The target is the quinol monooxygenase YgiN from Stackebrandtia, or possibly one domain of it: MIIVHAEVRLLPEHRDAGLRLLRELAERTRSGDRGCLEYRYHVDVDDPLRLVCVEVWTDEAALREHLAAPHMNDPRSRFSEYTDGSEQVRVYRAEPVRPEAITG

The starting binder is a nanobody, numbered sequentially along its chain: QVQLVESGGGLVQAGGSLRLSCAASGRTLSNYIVGWFRQAPGKEREFVAAILWSINFPYYADSVKGRFTISRDNAKNTVYLQMNSLKPEDTAVYYCAAVRNFLYINTKAENYKYWGQGTQVTVSS

Folding the sequences together gives this model.
Amino acid sequence: MIIVHAEVRLLPEHRDAGLRLLRELAERTRSGDRGCLEYRYHVDVDDPLRLVCVEVWTDEAALREHLAAPHMNDPRSRFSEYTDGSEQVRVYRAEPVRPEAITG
Amino acid sequence: QVQLVESGGGLVQAGGSLRLSCAASGRTLSNYIVGWFRQAPGKEREFVAAILWSINFPYYADSVKGRFTISRDNAKNTVYLQMNSLKPEDTAVYYCAAVRNFLYINTKAENYKYWGQGTQVTVSS
Repeated sequence: MIIVHAEVRLLPEHRDAGLRLLRELAERTRSGDRGCLEYRYHVDVDDPLRLVCVEVWTDEAALREHLAAPHMNDPRSRFSEYTDGSEQVRVYRAEPVRPEAITG
Repeated sequence: QVQLVESGGGLVQAGGSLRLSCAASGRTLSNYIVGWFRQAPGKEREFVAAILWSINFPYYADSVKGRFTISRDNAKNTVYLQMNSLKPEDTAVYYCAAVRNFLYINTKAENYKYWGQGTQVTVSS
């Protein structure tokens, strides 16, 4: 199982356009990308321009297919113009653990 | 803001190998896709390979898959293209290109903002 945290910060003057792009991207990903278990944007409670996408993929192959998909490779995308350049991506190999296995 | 300088081109026999280098300066590439395009005489630039820098994720055109390997060196701010099993049809000017985009693999030349000067690769039969 692969977990991804993709963090972006939108420029104030491009917030609405950025949100529309991110919403459309998430909808396409959830509806069409093999092995997508979760793909959801969350707004930072302390910064309404900062978002993190929490992604869960069944395996690395699913993530590779997602990154190569047409909706991820749109030549007309202006997304980089809508952000302040502070984007970060973190990727983890993970296995689900029952909470009671940790707490005892 | 990003300057790219290619090196490593040359003349090689079919079946041989070359390694291209692309040294970047001006900015760190953490939010960039860095890729290689090539242009043969009389043809349009075609995508060869790209790497999503932040997660070290490579992507290849079908025509080079299994023969070429793209890699990066964070310390040197440099991208490499290892080309093995070269064929005469690989003959082209190879260009390094970069664009700020950490979410997508971008295979279209018109979407890349920064370009190197190109390095010639010639594969003789």

The site spans helices bearing the target's L67, M72, F79 and S80, a strand bearing V89 and V91, and loops bearing N73, T83 and E87. The nanobody meets it mainly through CDR2 and CDR3. Every structure and outcome here is a computer prediction, untested at the bench.

Would Y to A at position 104 and N to T at 106, both in the binder's CDR3, impair recognition? No, predicted recognition improves greatly, and this variant becomes the incumbent. Alanine packs against the target's L67 and M72, where tyrosine met L25 and M72. Threonine rests on the target's N73, replacing a backbone hydrogen bond. Less bulk may let the loop settle, though neither substitution is tested alone.

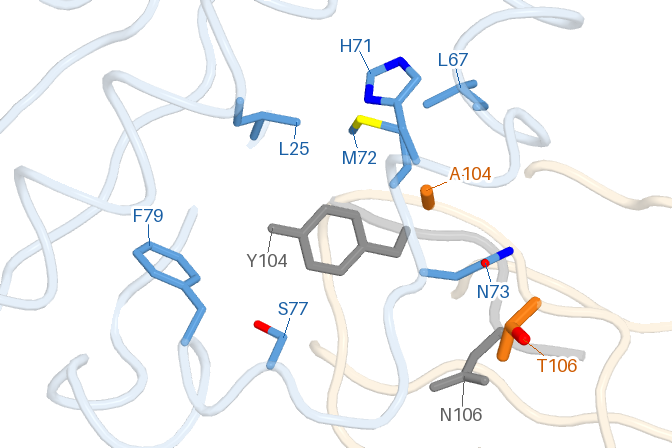
Y to A at 104 and N to T at 106 near the target's L67, M72 and N73, with old side chains gray, new ones orange and target residues blue. Dashes in these pictures mark polar contacts in a single prediction; a bond that most other predictions lack is treated as absent in the text.

Is it true that I to T at position 33 with R to Y at 100 strengthens binding? True, predicted binding improves greatly, and both carry forward. In CDR3, tyrosine trades arginine's salt bridge with the target's E87 for a hydrogen bond, still contacting S80 and T83. The binder's neighboring N101 gains hydrogen bonds to the target's M72 backbone and N73. Position 33, in CDR1, makes no steady contact either way.

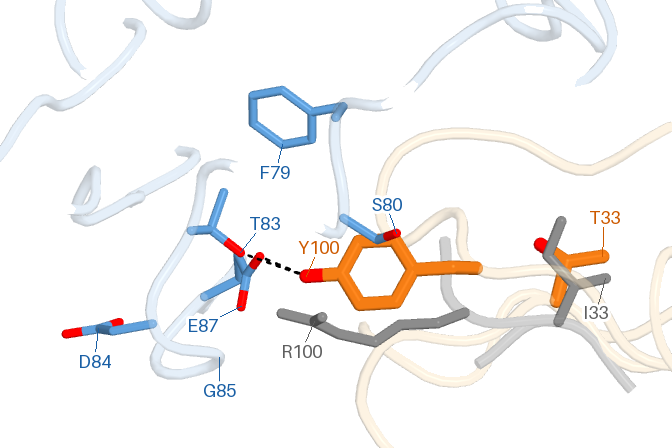
I to T at 33 and R to Y at 100, with the target's S80, T83 and E87.

Would passing over N to R at position 31 with S to D at 54 mean missing a better binder? No, predicted binding declines sharply, and no reliable pose emerges. In the incumbent, CDR1's N31 hydrogen-bonds to the target's G85 backbone and E87, while CDR2's S54 lies against V89. Charge may be unwelcome beside that greasy valine, but the blame cannot be divided here.

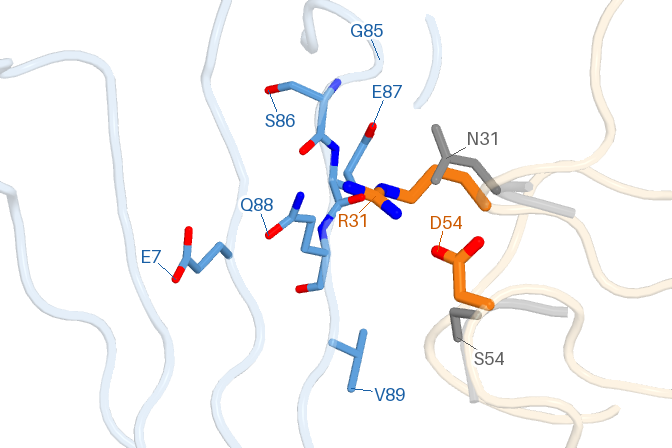
N to R at 31 and S to D at 54, overlaid on the incumbent's pose near the target's E87 and V89.

Is Y to R at position 100 with A to Y at 104 an upgrade? No, it is a large predicted downgrade. Arginine recovers its salt bridge to the target's E87, and tyrosine adds contacts with M72 and N73, but the binder's N101 loses both hydrogen bonds. The restored long side chains may disturb how the loop sits.

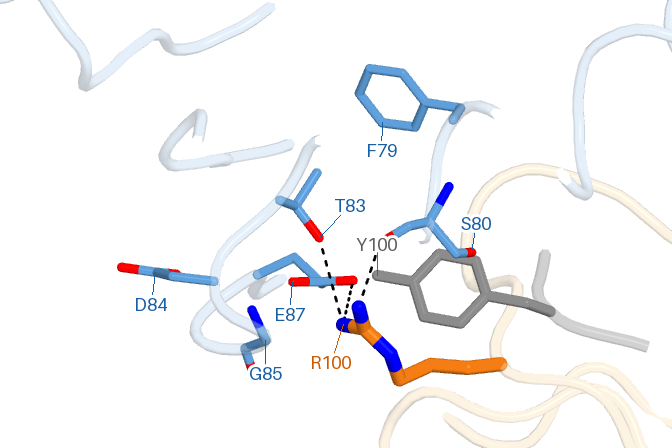
Y to R at 100 beside the target's S80, T83 and E87.

Does binding drop with F to L at position 102 and T to P at 106? Yes, it is predicted to drop steeply. Phenylalanine lay across the target's F79, E87 and V89, whereas leucine reaches only E87. Proline still touches N73, but the pose shifts and the binder's N31 loses its contacts. Either the missing ring or proline's rigid backbone could be responsible.

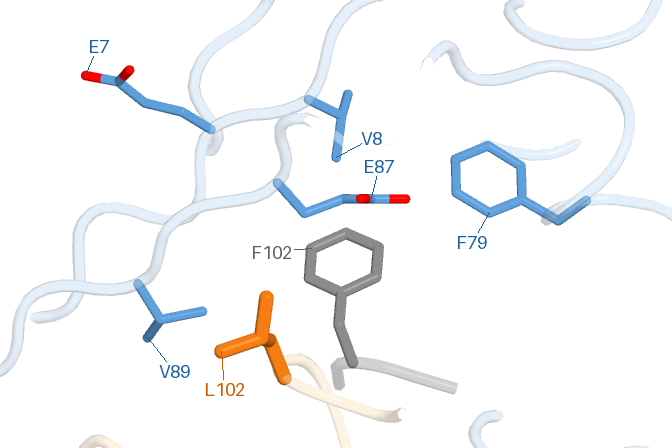
F to L at 102 among the target's F79, E87 and V89.

Suppose S to A at position 54 comes with I to L at 105: does recognition suffer? Yes, severely, in the prediction. Alanine only grazes the target's V89. Leucine keeps isoleucine's backbone hydrogen bonds to L67 and N73 and adds packing on L67, while the binder's Y59 loses the target's A68. These modest changes do not readily explain so large a fall.

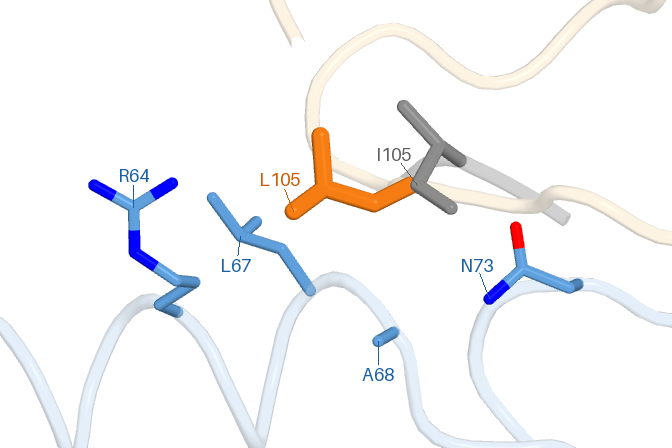
I to L at 105 near the target's L67, A68 and N73.

Is it true that F to W at position 102 strengthens binding? False, predicted binding is essentially unchanged, and the incumbent stays. Tryptophan keeps the target's F79 and E87 and exchanges V89 for V8. The spot seems to accommodate a larger ring without rewarding it.

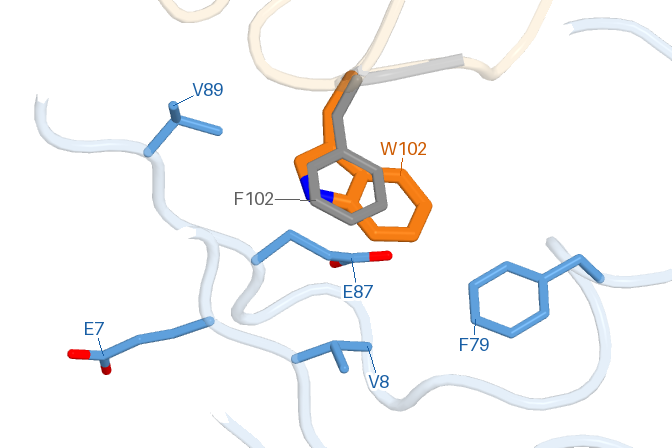
F to W at 102 among the target's V8, F79, E87 and V89.

Would skipping V to K at position 99 forfeit a better binder? No, predicted binding falls heavily, with no dependable pose. The binder's V99 has no steady target contact, so lost contacts cannot account for this. It may support CDR3 in a way that a long, charged lysine cannot.

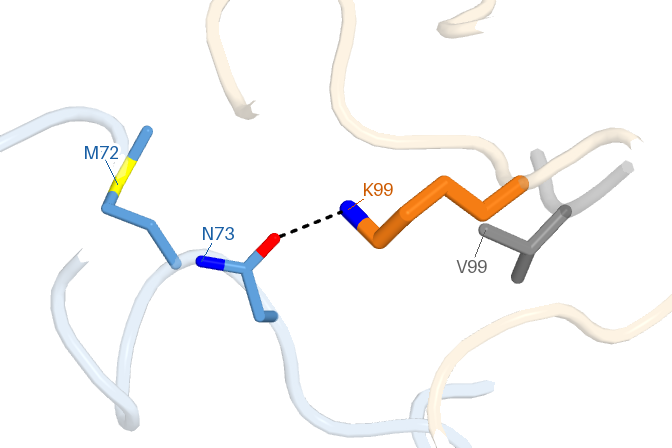
V to K at 99, with the target's M72 and N73.

Is A to Y at position 104 with T to N at 106 an upgrade? No, the predicted downgrade is large, and the pose becomes uncertain. This undoes the opening step, removing the alanine against the target's L67 and M72 and the threonine against N73. Both steps that restore tyrosine fare badly, suggesting that 104 favors a small residue, though each has a second substitution.

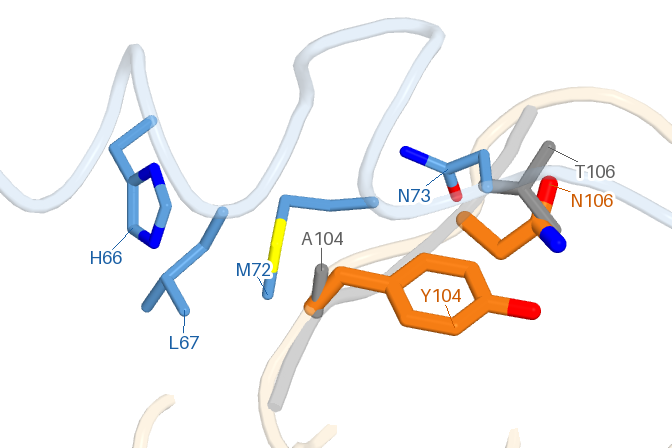
A to Y at 104 and T to N at 106 near the target's L67, M72 and N73.

With L to I at position 52 and Y to L at 100, does binding drop? Yes, predicted binding plunges, leaving no trustworthy pose. The binder's L52, in CDR2, only brushes the target's L67, but Y100 hydrogen-bonds to T83 and E87. Leucine's side chain cannot make those bonds, a plausible cost, although altered branching at 52 may also matter.

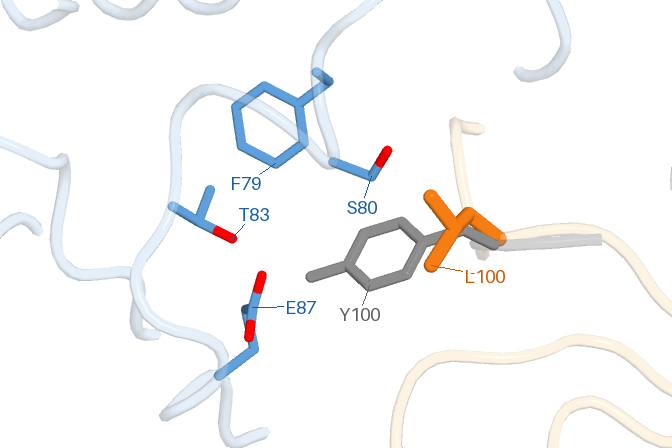
Y to L at 100, overlaid on the incumbent's pose near the target's S80, T83 and E87.

Would S to E at position 54 with I to F at 55 impair recognition? Yes, predicted recognition is badly impaired, and no convincing pose is found. The binder's S54 sits against the target's V89, and I55 against L67, V89 and V91. Glutamate brings charge to this hydrophobic patch, and phenylalanine may overfill it.

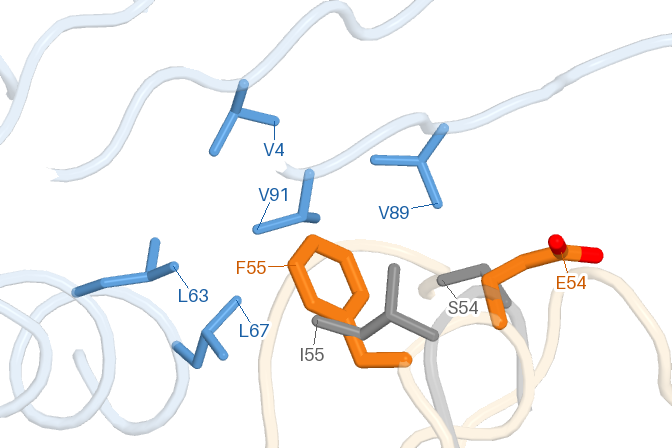
S to E at 54 and I to F at 55 near the target's L67, V89 and V91.

Is it true that Y to R at position 100 with N to T at 101 strengthens binding? False, predicted binding gets weaker. Arginine again pairs with the target's E87, but threonine lacks asparagine's hydrogen bonds to M72 and N73, merely skimming S80 and E87. The pose shifts, perhaps because that tether is gone.

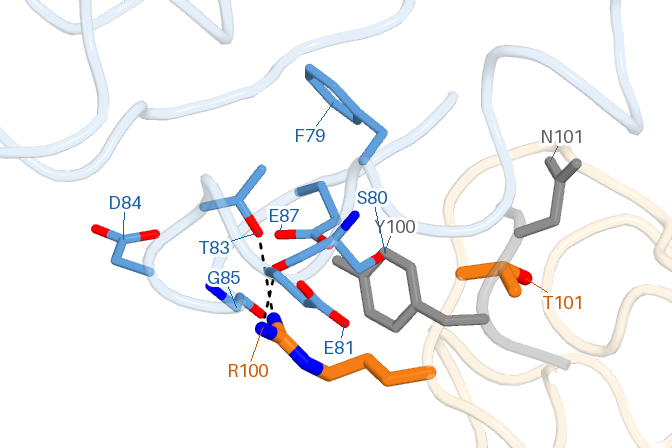
Y to R at 100 and N to T at 101 near the target's S80, T83 and E87.

Would leaving out Y to R at position 100 with N to Q at 111 mean missing a better binder? No, predicted binding declines. In CDR3, glutamine hydrogen-bonds to the backbone of the target's N73, which asparagine hardly reached, yet the binder's N101 loses its bond to M72. That bond is missing in every return to arginine, hinting that tyrosine helps position its neighbor.

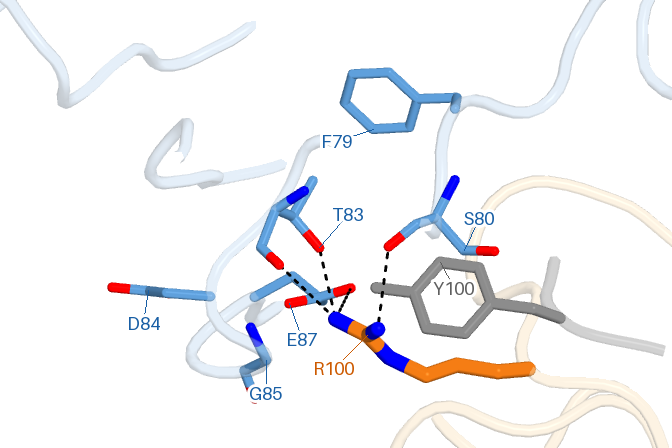
Y to R at 100 near the target's S80, T83 and E87.

Is N to R at position 31, on its own, an upgrade? No, it is a major predicted downgrade. Arginine keeps the hydrogen bond to the target's G85 backbone and forms a salt bridge with E87, while the binder's I55 loses the target's L67. The contacts hardly explain the loss, but this substitution is costly even without aspartate at 54.

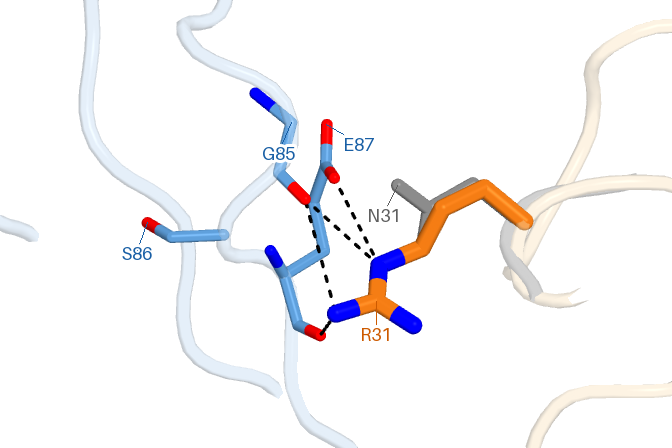
N to R at 31 beside the target's G85 and E87.

Does binding drop with F to Y at position 102? No, predicted binding climbs, and this becomes the incumbent. The ring keeps its packing on the target's F79, E87 and V89, and tyrosine adds a hydrogen bond to the backbone of E7. Its hydroxyl probably supplies the gain, offering a polar contact that phenylalanine cannot.

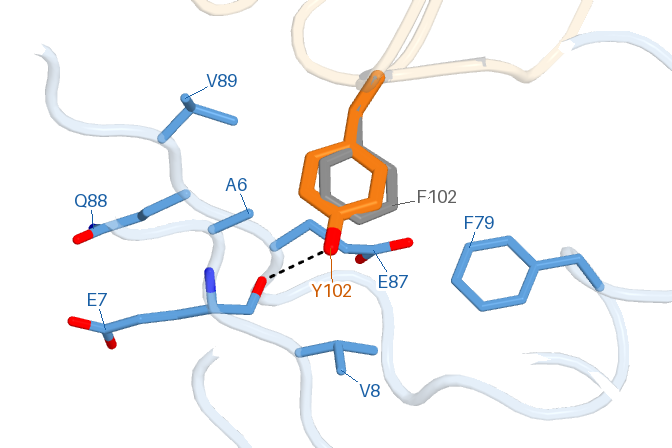
F to Y at 102 among the target's E7, F79, E87 and V89.

Would F to D at position 57 with I to V at 105 impair recognition? Yes, the predicted damage is large, and no credible pose remains. In CDR2, F57 packs against the target's R64 and L67, while CDR3's I105 packs on A68 and bonds backbone to backbone with L67. Aspartate could in principle pair with R64, but both substitutions remove hydrophobic surface from this helix.

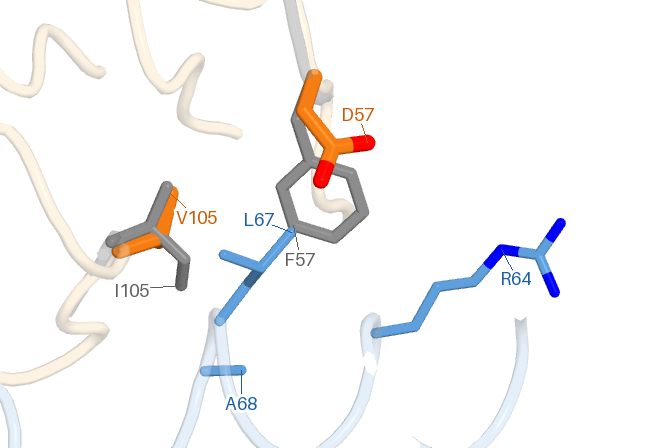
F to D at 57 and I to V at 105, overlaid on the incumbent's pose near the target's R64, L67 and A68.

Is it true that N to S at position 31 with N to D at 111 strengthens binding? False, predicted binding holds about level, and the incumbent stays. Serine keeps a hydrogen bond to the target's E87 but loses G85, and position 111 remains peripheral. The binder's Y102 gives up the target's E7 and F79 for V8, so its new hydrogen bond appears dispensable here.

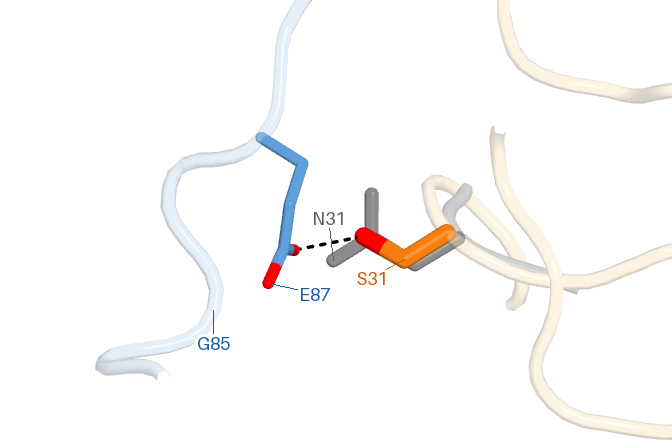
N to S at 31 beside the target's G85 and E87.

The best design, predicted to bind far better than the start and with a confident interface, carries T33, Y100, Y102, A104 and T106: QVQLVESGGGLVQAGGSLRLSCAASGRTLSNYTVGWFRQAPGKEREFVAAILWSINFPYYADSVKGRFTISRDNAKNTVYLQMNSLKPEDTAVYYCAAVYNYLAITTKAENYKYWGQGTQVTVSS

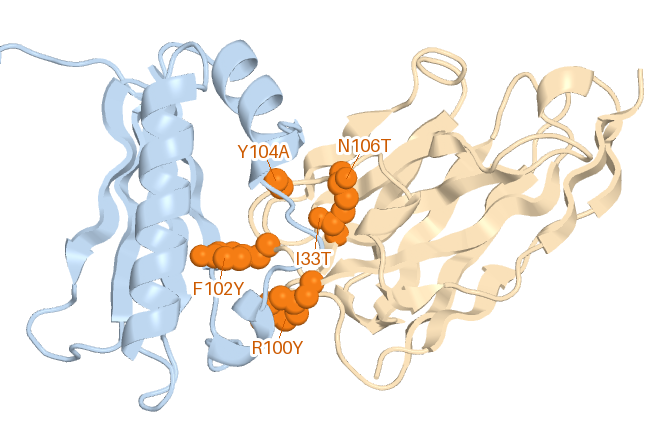
The final complex, with the target pale blue, the binder pale orange and side chains that differ from the start as orange spheres.

What does this target want from a binder? The predictions favor a CDR3 with two aromatic residues. Tyrosine at 100 packs on the target's F79 and S80 and hydrogen-bonds to E87. At 102, tyrosine does best against F79, E87 and V89, with phenylalanine and tryptophan tolerated. Along the target's stretch from L67 to N73, the favored binder has N101 for a hydrogen bond, L103 and a small A104 against M72, I105 for backbone pairing and packing, and T106 against N73.

Elsewhere, the predictions favor hydrophobic I55 and F57 over the target's V89, V91 and L67, serine at 54, and a short polar residue at 31. They argue against arginine at 31 or 100 despite its salt bridge to E87, lysine at 99, acids at 54 or 57, and bulk at 104. Of these warnings, only arginine at 31 and lysine at 99 rest on single substitutions; the others are inferred from pairs.